# Designing a minibinder against the NifW nitrogenase protein

The target is the nitrogenase stabilizing/protective protein NifW from an unclassified Xanthobacter; the stretch used may be one domain of it. NifW is known for helping to protect nitrogenase from oxygen damage.

Target sequence: MSVLETLKSLSSAEEFFSTLQVDYQPEVLQVLRLHILRRMGQYLVSADFEGQSDEEIFTAAQSMLAQAYQDFIKSNPMAERVFKVLKEHDPNREPVPGPKPAFVPLTSLTTGS

The binder is a 73-residue minibinder, changed one step at a time.

Starting binder sequence: KREEWVEILRRFGGDYSSFEEFFEKFAKEIESEEEMDEFLDAVIEAIEKIEDEEERKRLLRMADSYLMKNIID

In silico complex, binder last:
């Protein structure tokens, strides 16, 4: 099965990241999944895979997904929402190795106000 | 209006066909990136408010699948 056929068979954002071997934070993906997938689609529409091998297509798709992910982490409105989600879902992260959290979710004074 | 989209999406939470039709209809009508960002936020927020965990997971997958279908066409 070709890389493109494999990508067409995927049914979730997590499968895209796993298949293309792109690292992500689950808490970030939870908030931004649809935005990232839409941006990835914009990159794919612009792409021309004519004459490329499966390996070249895989590398290109991998770079496009990584770029789409970074695009939304760098965005001010999306970055702000991602930080809020990460703070709210602190219990879903690995436990802090101390008796207290290293990052207090309420250290954001604007959220506390 | 994000609140209105969230309320409408809640009504469709138990009906997969109606949710997909709603999502597809509104995604095609939106032309600005700012409105699209607000729409996608509203979809995620509405799905997260669904009480049934299995339905919530199903709808997230369906939203992902819709966008992925448009990615690779």
């Amino acid at each position: 099965m070709s890389v493109l056929e494999t990508l067409k068979s995927l049914s979730s954002a997590e499968e895209f990241f796993s298949t293309l071997q792109v690292d992500y934070q689950p808490e970030v993906l939870q908030v931004l999944r649809l935005h990232i997938l839409r941006r990835m689609g914009q990159y794919l529409v612009s792409a021309d895979f004519e004459g490329q091998s499966d390996e070249e297509i895989f590398t290109a798709a991998q770079s496009m997904l990584a770029q789409a992910y970074q695009d939304f982490i760098k965005s001010n409105p999306m970055a702000e929402r991602v930080f809020k989600v990460l703070k709210e879902h602190d219990p879903n992260r690995e436990p802090v190795p101390g008796p207290k959290p290293a990052f207090v979710p309420l250290t954001s004074l604007t959220t506390g106000s | 209006k994000r609140e209105e989209w969230v309320e409408i999406l809640r009504r469709f939470g138990g009906d997969y066909s109606s949710f997909e039709e709603f999502f597809e209809k509104f995604a095609k009508e939106i032309e600005s990136e700012e409105e699209m960002d607000e729409f996608l936020d509203a979809v995620i927020e509405a799905i997260e408010k669904i009480e049934d965990e299995e339905e919530r997971k199903r709808l997230l997958r369906m939203a992902d699948s819709y966008l992925m279908k448009n990615i690779i066409d």

All structures and rankings here come out of a prediction model; no assay has measured any of them.

## The site and the starting binder

The site is mostly helical. Target residues Leu4, Leu7 and Lys8 lie near one end, Leu10 to Phe16 form a loop and the start of a helix, and Gln30 to Leu44 supply a long face that mixes leucines with Arg33, His35 and Arg38.

The binder covers it with its helices 3 and 4. On helix 3, Glu33 forms a salt bridge with target Arg38, Asp37 and Asp41 hydrogen-bond to His35, and Leu40 and Ile44 lie against Leu34. On helix 4, Asp64 pairs with Arg33, while Leu67, Met68, Ile71 and Ile72 supply the greasy contacts.

Each step is compared with the parent, the best binder so far. Headings name the replacements, so the result can be guessed before reading on.

## Step 1: E33D and M68I

With E33D on helix 3 and M68I on helix 4, predicted affinity increases, and both replacements carry forward. Glu33 holds target Arg38 by a salt bridge and Gln42 by a hydrogen bond; Asp33 keeps only the salt bridge. Ile68 touches the same residues as Met68: Leu10, Ser11, Ser12, Phe16 and Leu37. The stiffer, branched isoleucine may suit this greasy patch, but the two changes are not separated.

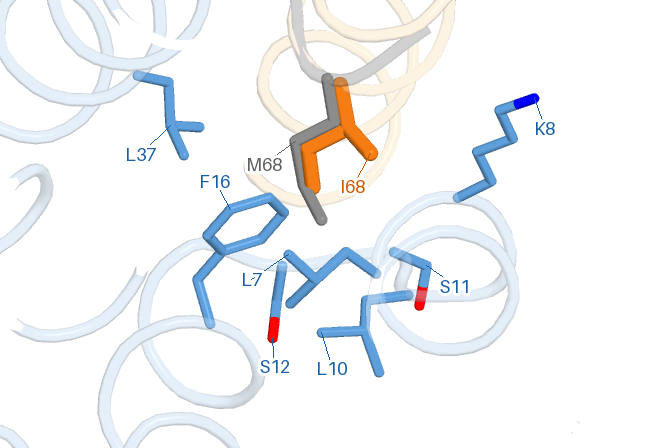
M68I on the binder, with target residues Leu10, Phe16 and Leu37 among those drawn; the old side chain is gray, the new one orange and the target blue. Here and below, any dashes link polar atoms that lie close in one sampled model; only those that persist from model to model count as bonds in the text.

## Step 2: F23M and D41H

F23M on helix 2 and D41H on helix 3 leave the predicted affinity about level, so the parent stays. Residue 23 is clear of the target in both forms. Asp41 hydrogen-bonds to target His35, whereas His41 only grazes it. Binder Asp37 gains a backbone hydrogen bond to the same His35, and Leu67 now reaches Arg38, which may offset the loss.

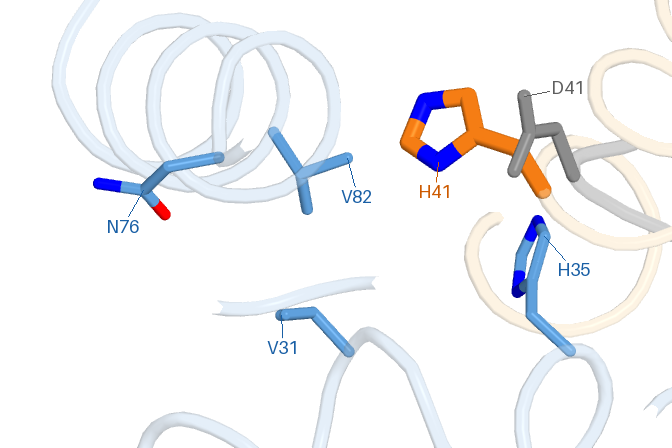
D41H on the binder, drawn with target residues Val31, His35, Asn76 and Val82.

## Step 3: S65L

S65L, on helix 4, makes no real difference by the score, and the parent is kept. The Ser65 side chain hydrogen-bonds to the backbone of target Ser11. Leu65 cannot do that and lies against Ser11 instead, while neighboring Arg61 loses its own contact there. Greasy contact probably makes up for the lost polar one.

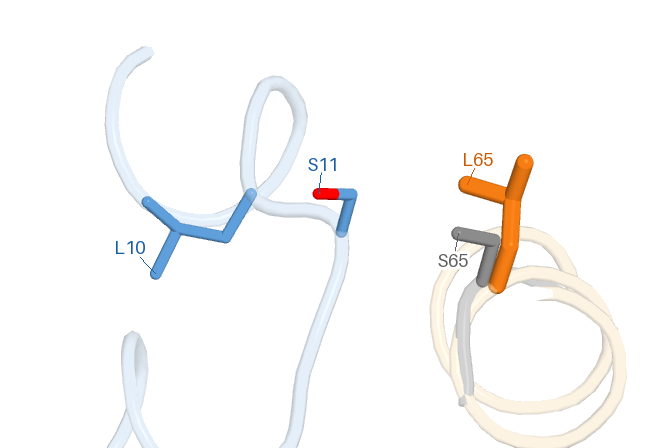
S65L on the binder, facing target residues Leu10 and Ser11.

## Step 4: I71M and I72F

I71M and I72F, near the end of helix 4, give a binder expected to be stronger than the parent, and both are carried forward. Ile71 touches target Leu37, Gly41 and Leu44; Met71 adds Phe16 and Met40. Ile72 meets only Leu7 and Lys8, while Phe72 also reaches Leu4, Phe16 and Leu44. The larger side chains plausibly cover more of this greasy surface, though the pair cannot be split.

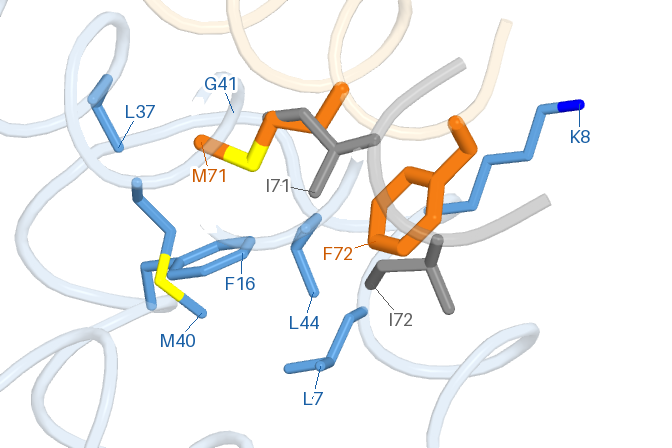
I71M and I72F on the binder, with target residues including Leu7, Phe16, Leu37 and Leu44.

## Step 5: E45W and D64L

With E45W on helix 3 and D64L on helix 4, the binder is inferior by the score, and the parent stands. Position 45 is away from the target before and after. Asp64 has a salt bridge with target Arg33 and a hydrogen bond to the backbone of Ala13, despite sitting near the like-charged Glu14. Leu64 keeps only greasy and surface contacts, with Ser12, Leu34 and Leu37. The binder also settles differently, and Glu48 loses its hydrogen bond to Gln30. Leaving Arg33 without its charged partner is a likely cost, but Trp45 may share the blame.

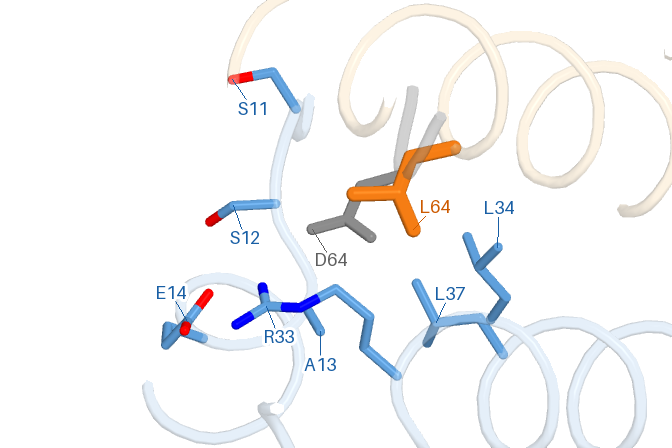
D64L on the binder, with target residues including Ala13, Glu14, Arg33 and Leu37.

## Step 6: E3S

E3S, on helix 1, leaves predicted affinity essentially unchanged, and the parent remains. Neither Glu3 nor Ser3 has a lasting contact with the target, which fits the flat result. The one listed loss is elsewhere: binder Glu48 no longer hydrogen-bonds to target Gln30.

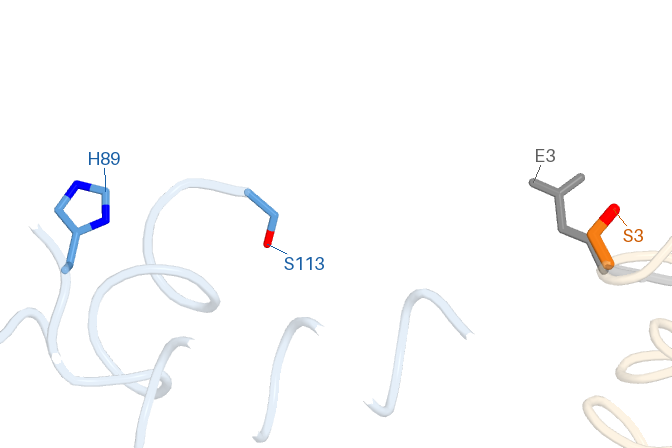
E3S on the binder, with target residues His89 and Ser113 the nearest drawn.

## Step 7: L40M and L67R

L40M on helix 3 and L67R on helix 4 together make what is expected to be a weaker binder, so neither is kept. Met40 touches target Leu34, His35 and Arg38 just as Leu40 does, and Arg67 still lies along Leu34 and Leu37 as Leu67 does. The contacts alone therefore do not explain the drop. One possible reason is that a charged arginine is a poor match for two leucines.

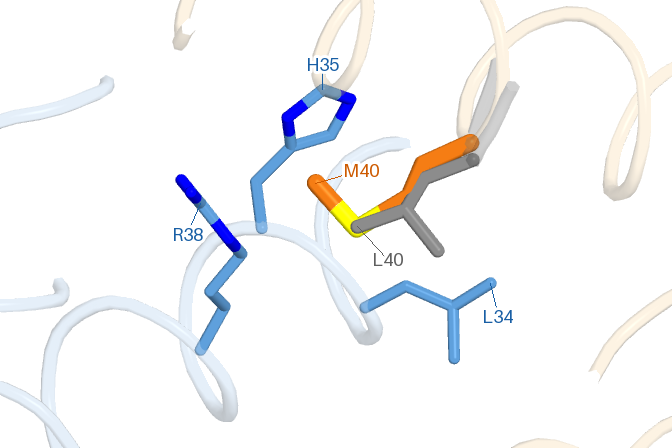
L40M on the binder, against target residues Leu34, His35 and Arg38.

## Step 8: E3Y

E3Y returns to helix 1 and lands level with the parent, which is retained. Glu3 has no lasting partner; Tyr3 rests on target Pro91. Against that, Glu48 again loses its hydrogen bond to Gln30. The new aromatic contact is not enough to move the prediction.

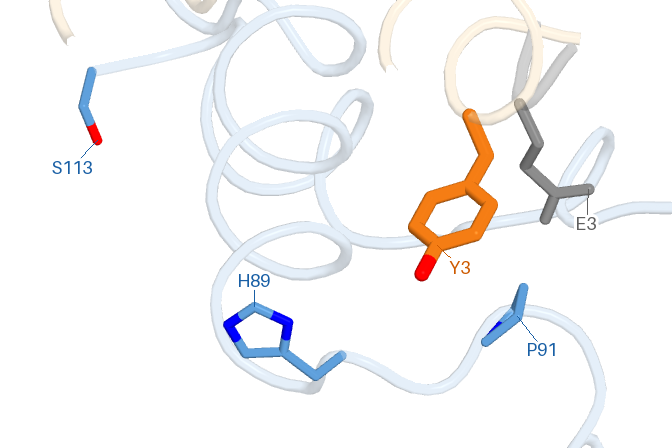
E3Y on the binder, near target residues His89, Pro91 and Ser113.

## Step 9: I44M and E48L

For I44M and E48L, both on helix 3, the score barely distinguishes the new binder from its parent, which stays. Ile44 lies on target Leu34, and Met44 spreads to Val31 and Arg33 as well. Glu48 gives up a hydrogen bond to Gln30, and Leu48 simply rests against that residue. Binder Asp37 also gains a salt bridge with Arg38. Gains and losses seem to balance.

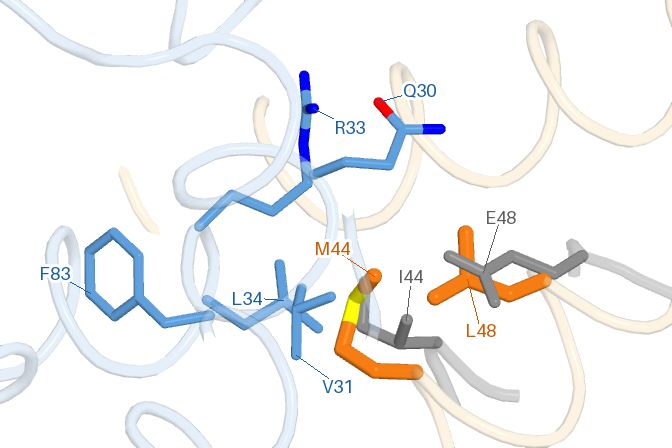
I44M and E48L on the binder, with target residues including Gln30, Val31, Arg33 and Leu34.

## Step 10: I68V and K69R

I68V and K69R, side by side on helix 4, produce no clear change in predicted affinity, and the parent holds. Ile68 touches target Lys8, Leu10, Ser11, Ser12, Phe16 and Leu37; the shorter Val68 keeps only Phe16 and Leu37. Lys69 grazes Lys8, and Arg69 touches nothing for long. Phe16 and Leu37 may be the contacts that count most here.

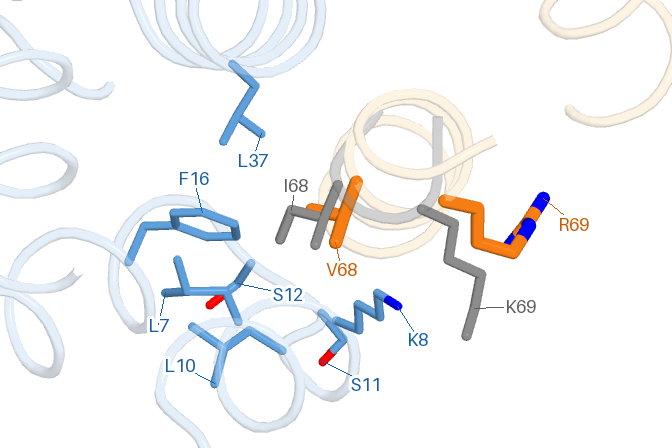
I68V and K69R on the binder, with target residues including Lys8, Leu10, Phe16 and Leu37.

## Step 11: E45S and F72Y

E45S on helix 3 and F72Y on helix 4 come out about even with the parent, which is not replaced. Glu45 has no target partner, and Ser45 has just a glancing touch on Met78. Phe72 lies against Leu4, Leu7, Lys8, Phe16 and Leu44. Tyr72 drops Leu7 and Phe16 but hydrogen-bonds to the backbone of Leu4. The added hydroxyl perhaps repays the greasy contact it costs.

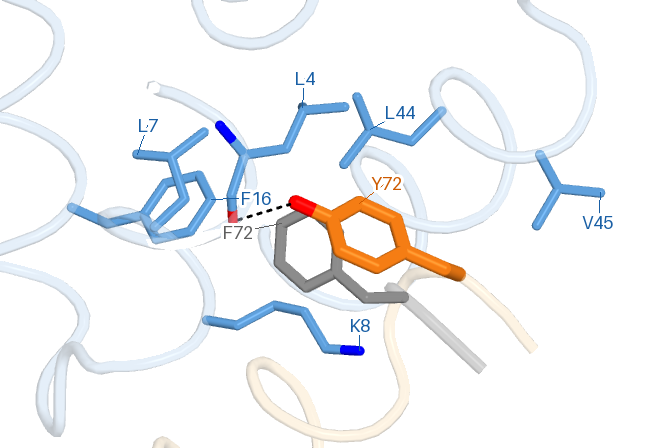
F72Y on the binder, with target residues including Leu4, Leu7, Phe16 and Leu44.

## Step 12: L40M and I44A

Predicted affinity decreases with L40M and I44A, both on helix 3, and the parent is kept. Met40 holds on to target Leu34 and His35 but loses Arg38. Ile44 lies on Leu34, while Ala44 just brushes Val31. Glu48 loses its bond to Gln30, although Asp37 gains a salt bridge with Arg38. Alanine is probably too small to fill the space at 44, but Met40 changes at the same time.

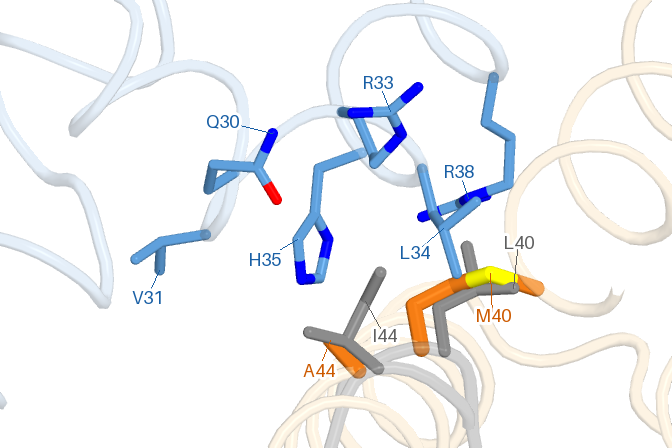
L40M and I44A on the binder, with target residues including Val31, Leu34, His35 and Arg38.

## Step 13: E48Q and K49R

E48Q and K49R, at the far end of helix 3, score much like the parent, so it stays in place. Glu48 hydrogen-bonds to target Gln30, whereas Gln48 makes only slight contact. Lys49 is free of the target, and Arg49 skims Leu106. The Gln30 bond appears to be worth little in the prediction.

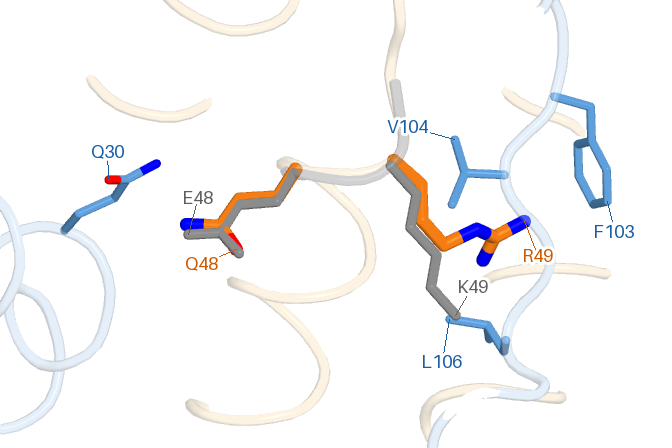
E48Q and K49R, with the old binder laid onto the new pose and target residues Gln30, Phe103, Val104 and Leu106 drawn.

## Step 14: E3M

E3M on helix 1 is superior by the score and becomes part of the parent. Nothing at the interface accounts for this: Glu3 has no lasting target contact and neither does Met3. Loss of the negative charge is not a sufficient reason, since serine and tyrosine remove it too without a gain.

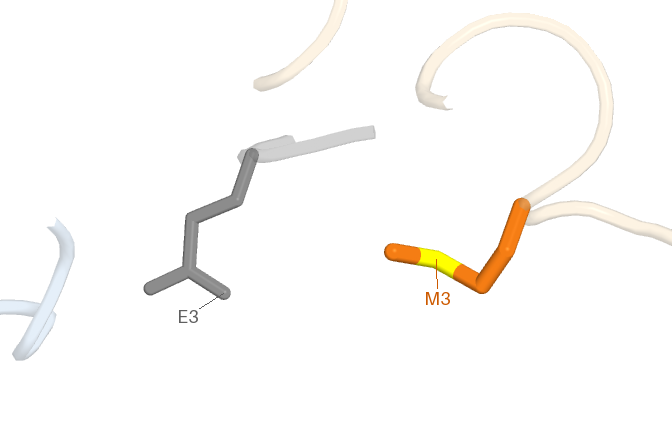
E3M, with the old binder laid onto the new pose; no target residue lies close enough to be drawn.

## Step 15: I44M and I50V

I44M on helix 3 and I50V in the loop after it yield a binder predicted to be weaker, and the parent is unchanged. Ile44 touches target Val31 and Leu34; Met44 trades Val31 for Arg33. Position 50 stays off the target throughout, and binder Asp41 gains a salt bridge with Arg81. These contacts do not explain the drop, and I44M was level when paired with E48L, so I50V or the combination could be responsible.

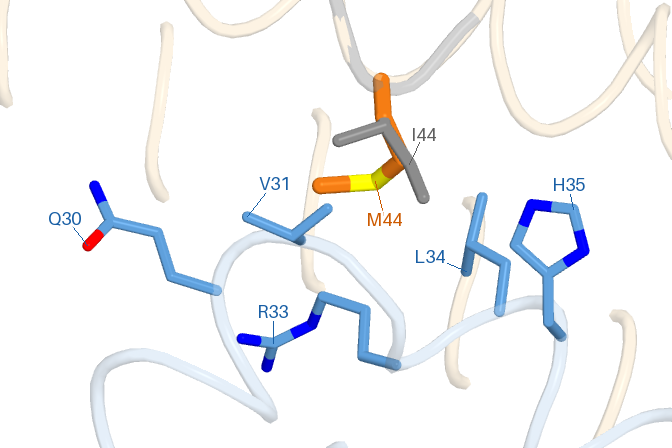
I44M on the binder, with target residues including Val31, Arg33 and Leu34.

## Step 16: D73N

D73N, at the binder's last residue, is neither better nor worse by any clear margin, and the parent carries on. Asp73 and Asn73 both sit in a loop without a lasting target contact. Removing a charge here has no visible effect on the interface, in keeping with the result.

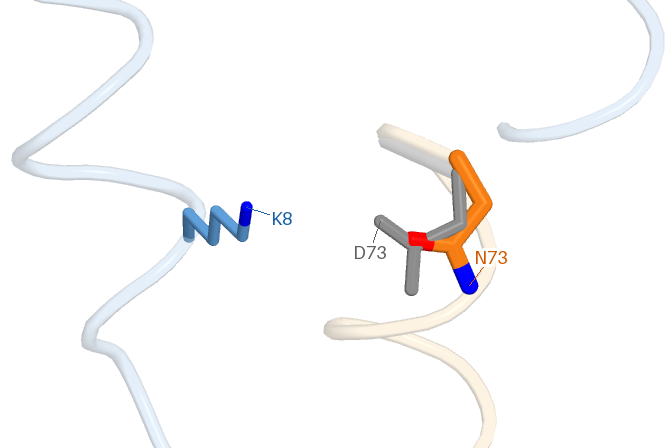
D73N on the binder, with target residue Lys8 drawn.

## Step 17: L40E and L67F

L40E on helix 3 and L67F on helix 4 are expected to weaken binding, and the parent is retained. Glu40 keeps Leu40's contacts with target Leu34, His35 and Arg38 and adds a hydrogen bond to His35 and a salt bridge with Arg38. Phe67 keeps Leu34 and Leu37 and adds Arg38. More contacts, then, do not mean a better score; a charge set against Leu34 may be costly, though Phe67 could also contribute.

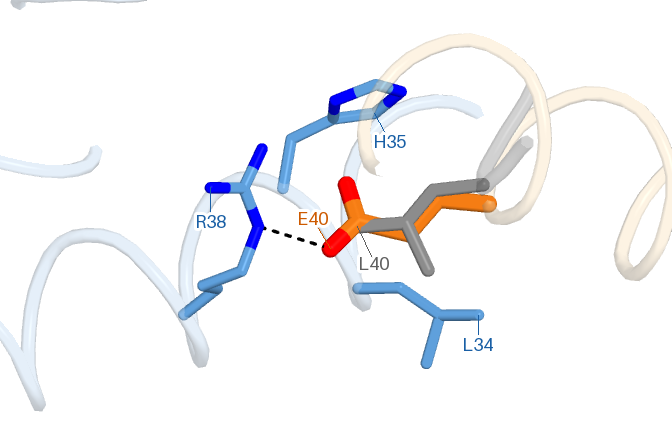
L40E on the binder, facing target residues Leu34, His35 and Arg38.

## The final binder

The best binder carries E3M, E33D, M68I, I71M and I72F, and its predicted affinity is far higher than the starting binder's. The model is confident of its interface.

Final binder sequence: KRMEWVEILRRFGGDYSSFEEFFEKFAKEIESDEEMDEFLDAVIEAIEKIEDEEERKRLLRMADSYLIKNMFD

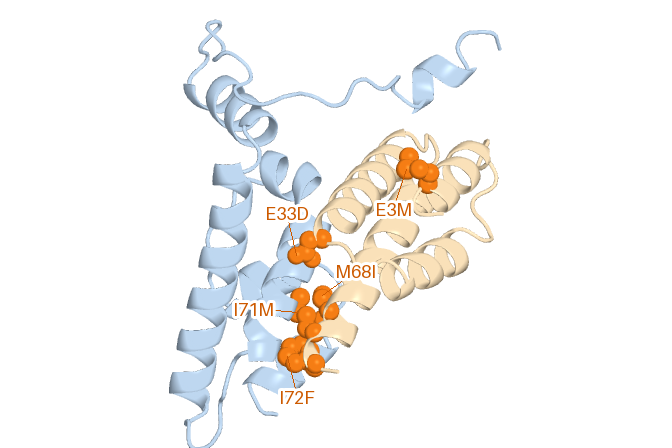
The whole final complex, target pale blue and binder pale orange, with side chains that differ from the start as orange spheres.

## What this target wants from a binder

The predictions favor a greasy strip along helix 4. Position 68 does well with a branched side chain, isoleucine or valine, against target Phe16 and Leu37. Positions 71 and 72 favor large ones: methionine at 71, and phenylalanine or tyrosine at 72, reaching toward Leu44 and the Leu4 to Lys8 stretch.

Charge belongs at the edges, opposite the target's arginines. Asp33 answers Arg38, and Asp64 answers Arg33; the one attempt to make 64 greasy scores worse, with a tryptophan at 45 alongside.

Leucine is the safest choice at 40 and 67. Every replacement tried there loses, but always in company, so neither position is proven alone. At 44, isoleucine is the steady choice: methionine gives mixed results, and alanine appears in a weaker pair.

Positions 41, 48 and 65 tolerate losing their hydrogen bonds, at least in the combinations tried. Position 3 prefers methionine for reasons the contacts do not show. What to avoid, with those doubts kept, is charge at 40 or 67, a small side chain at 44, and a greasy one at 64.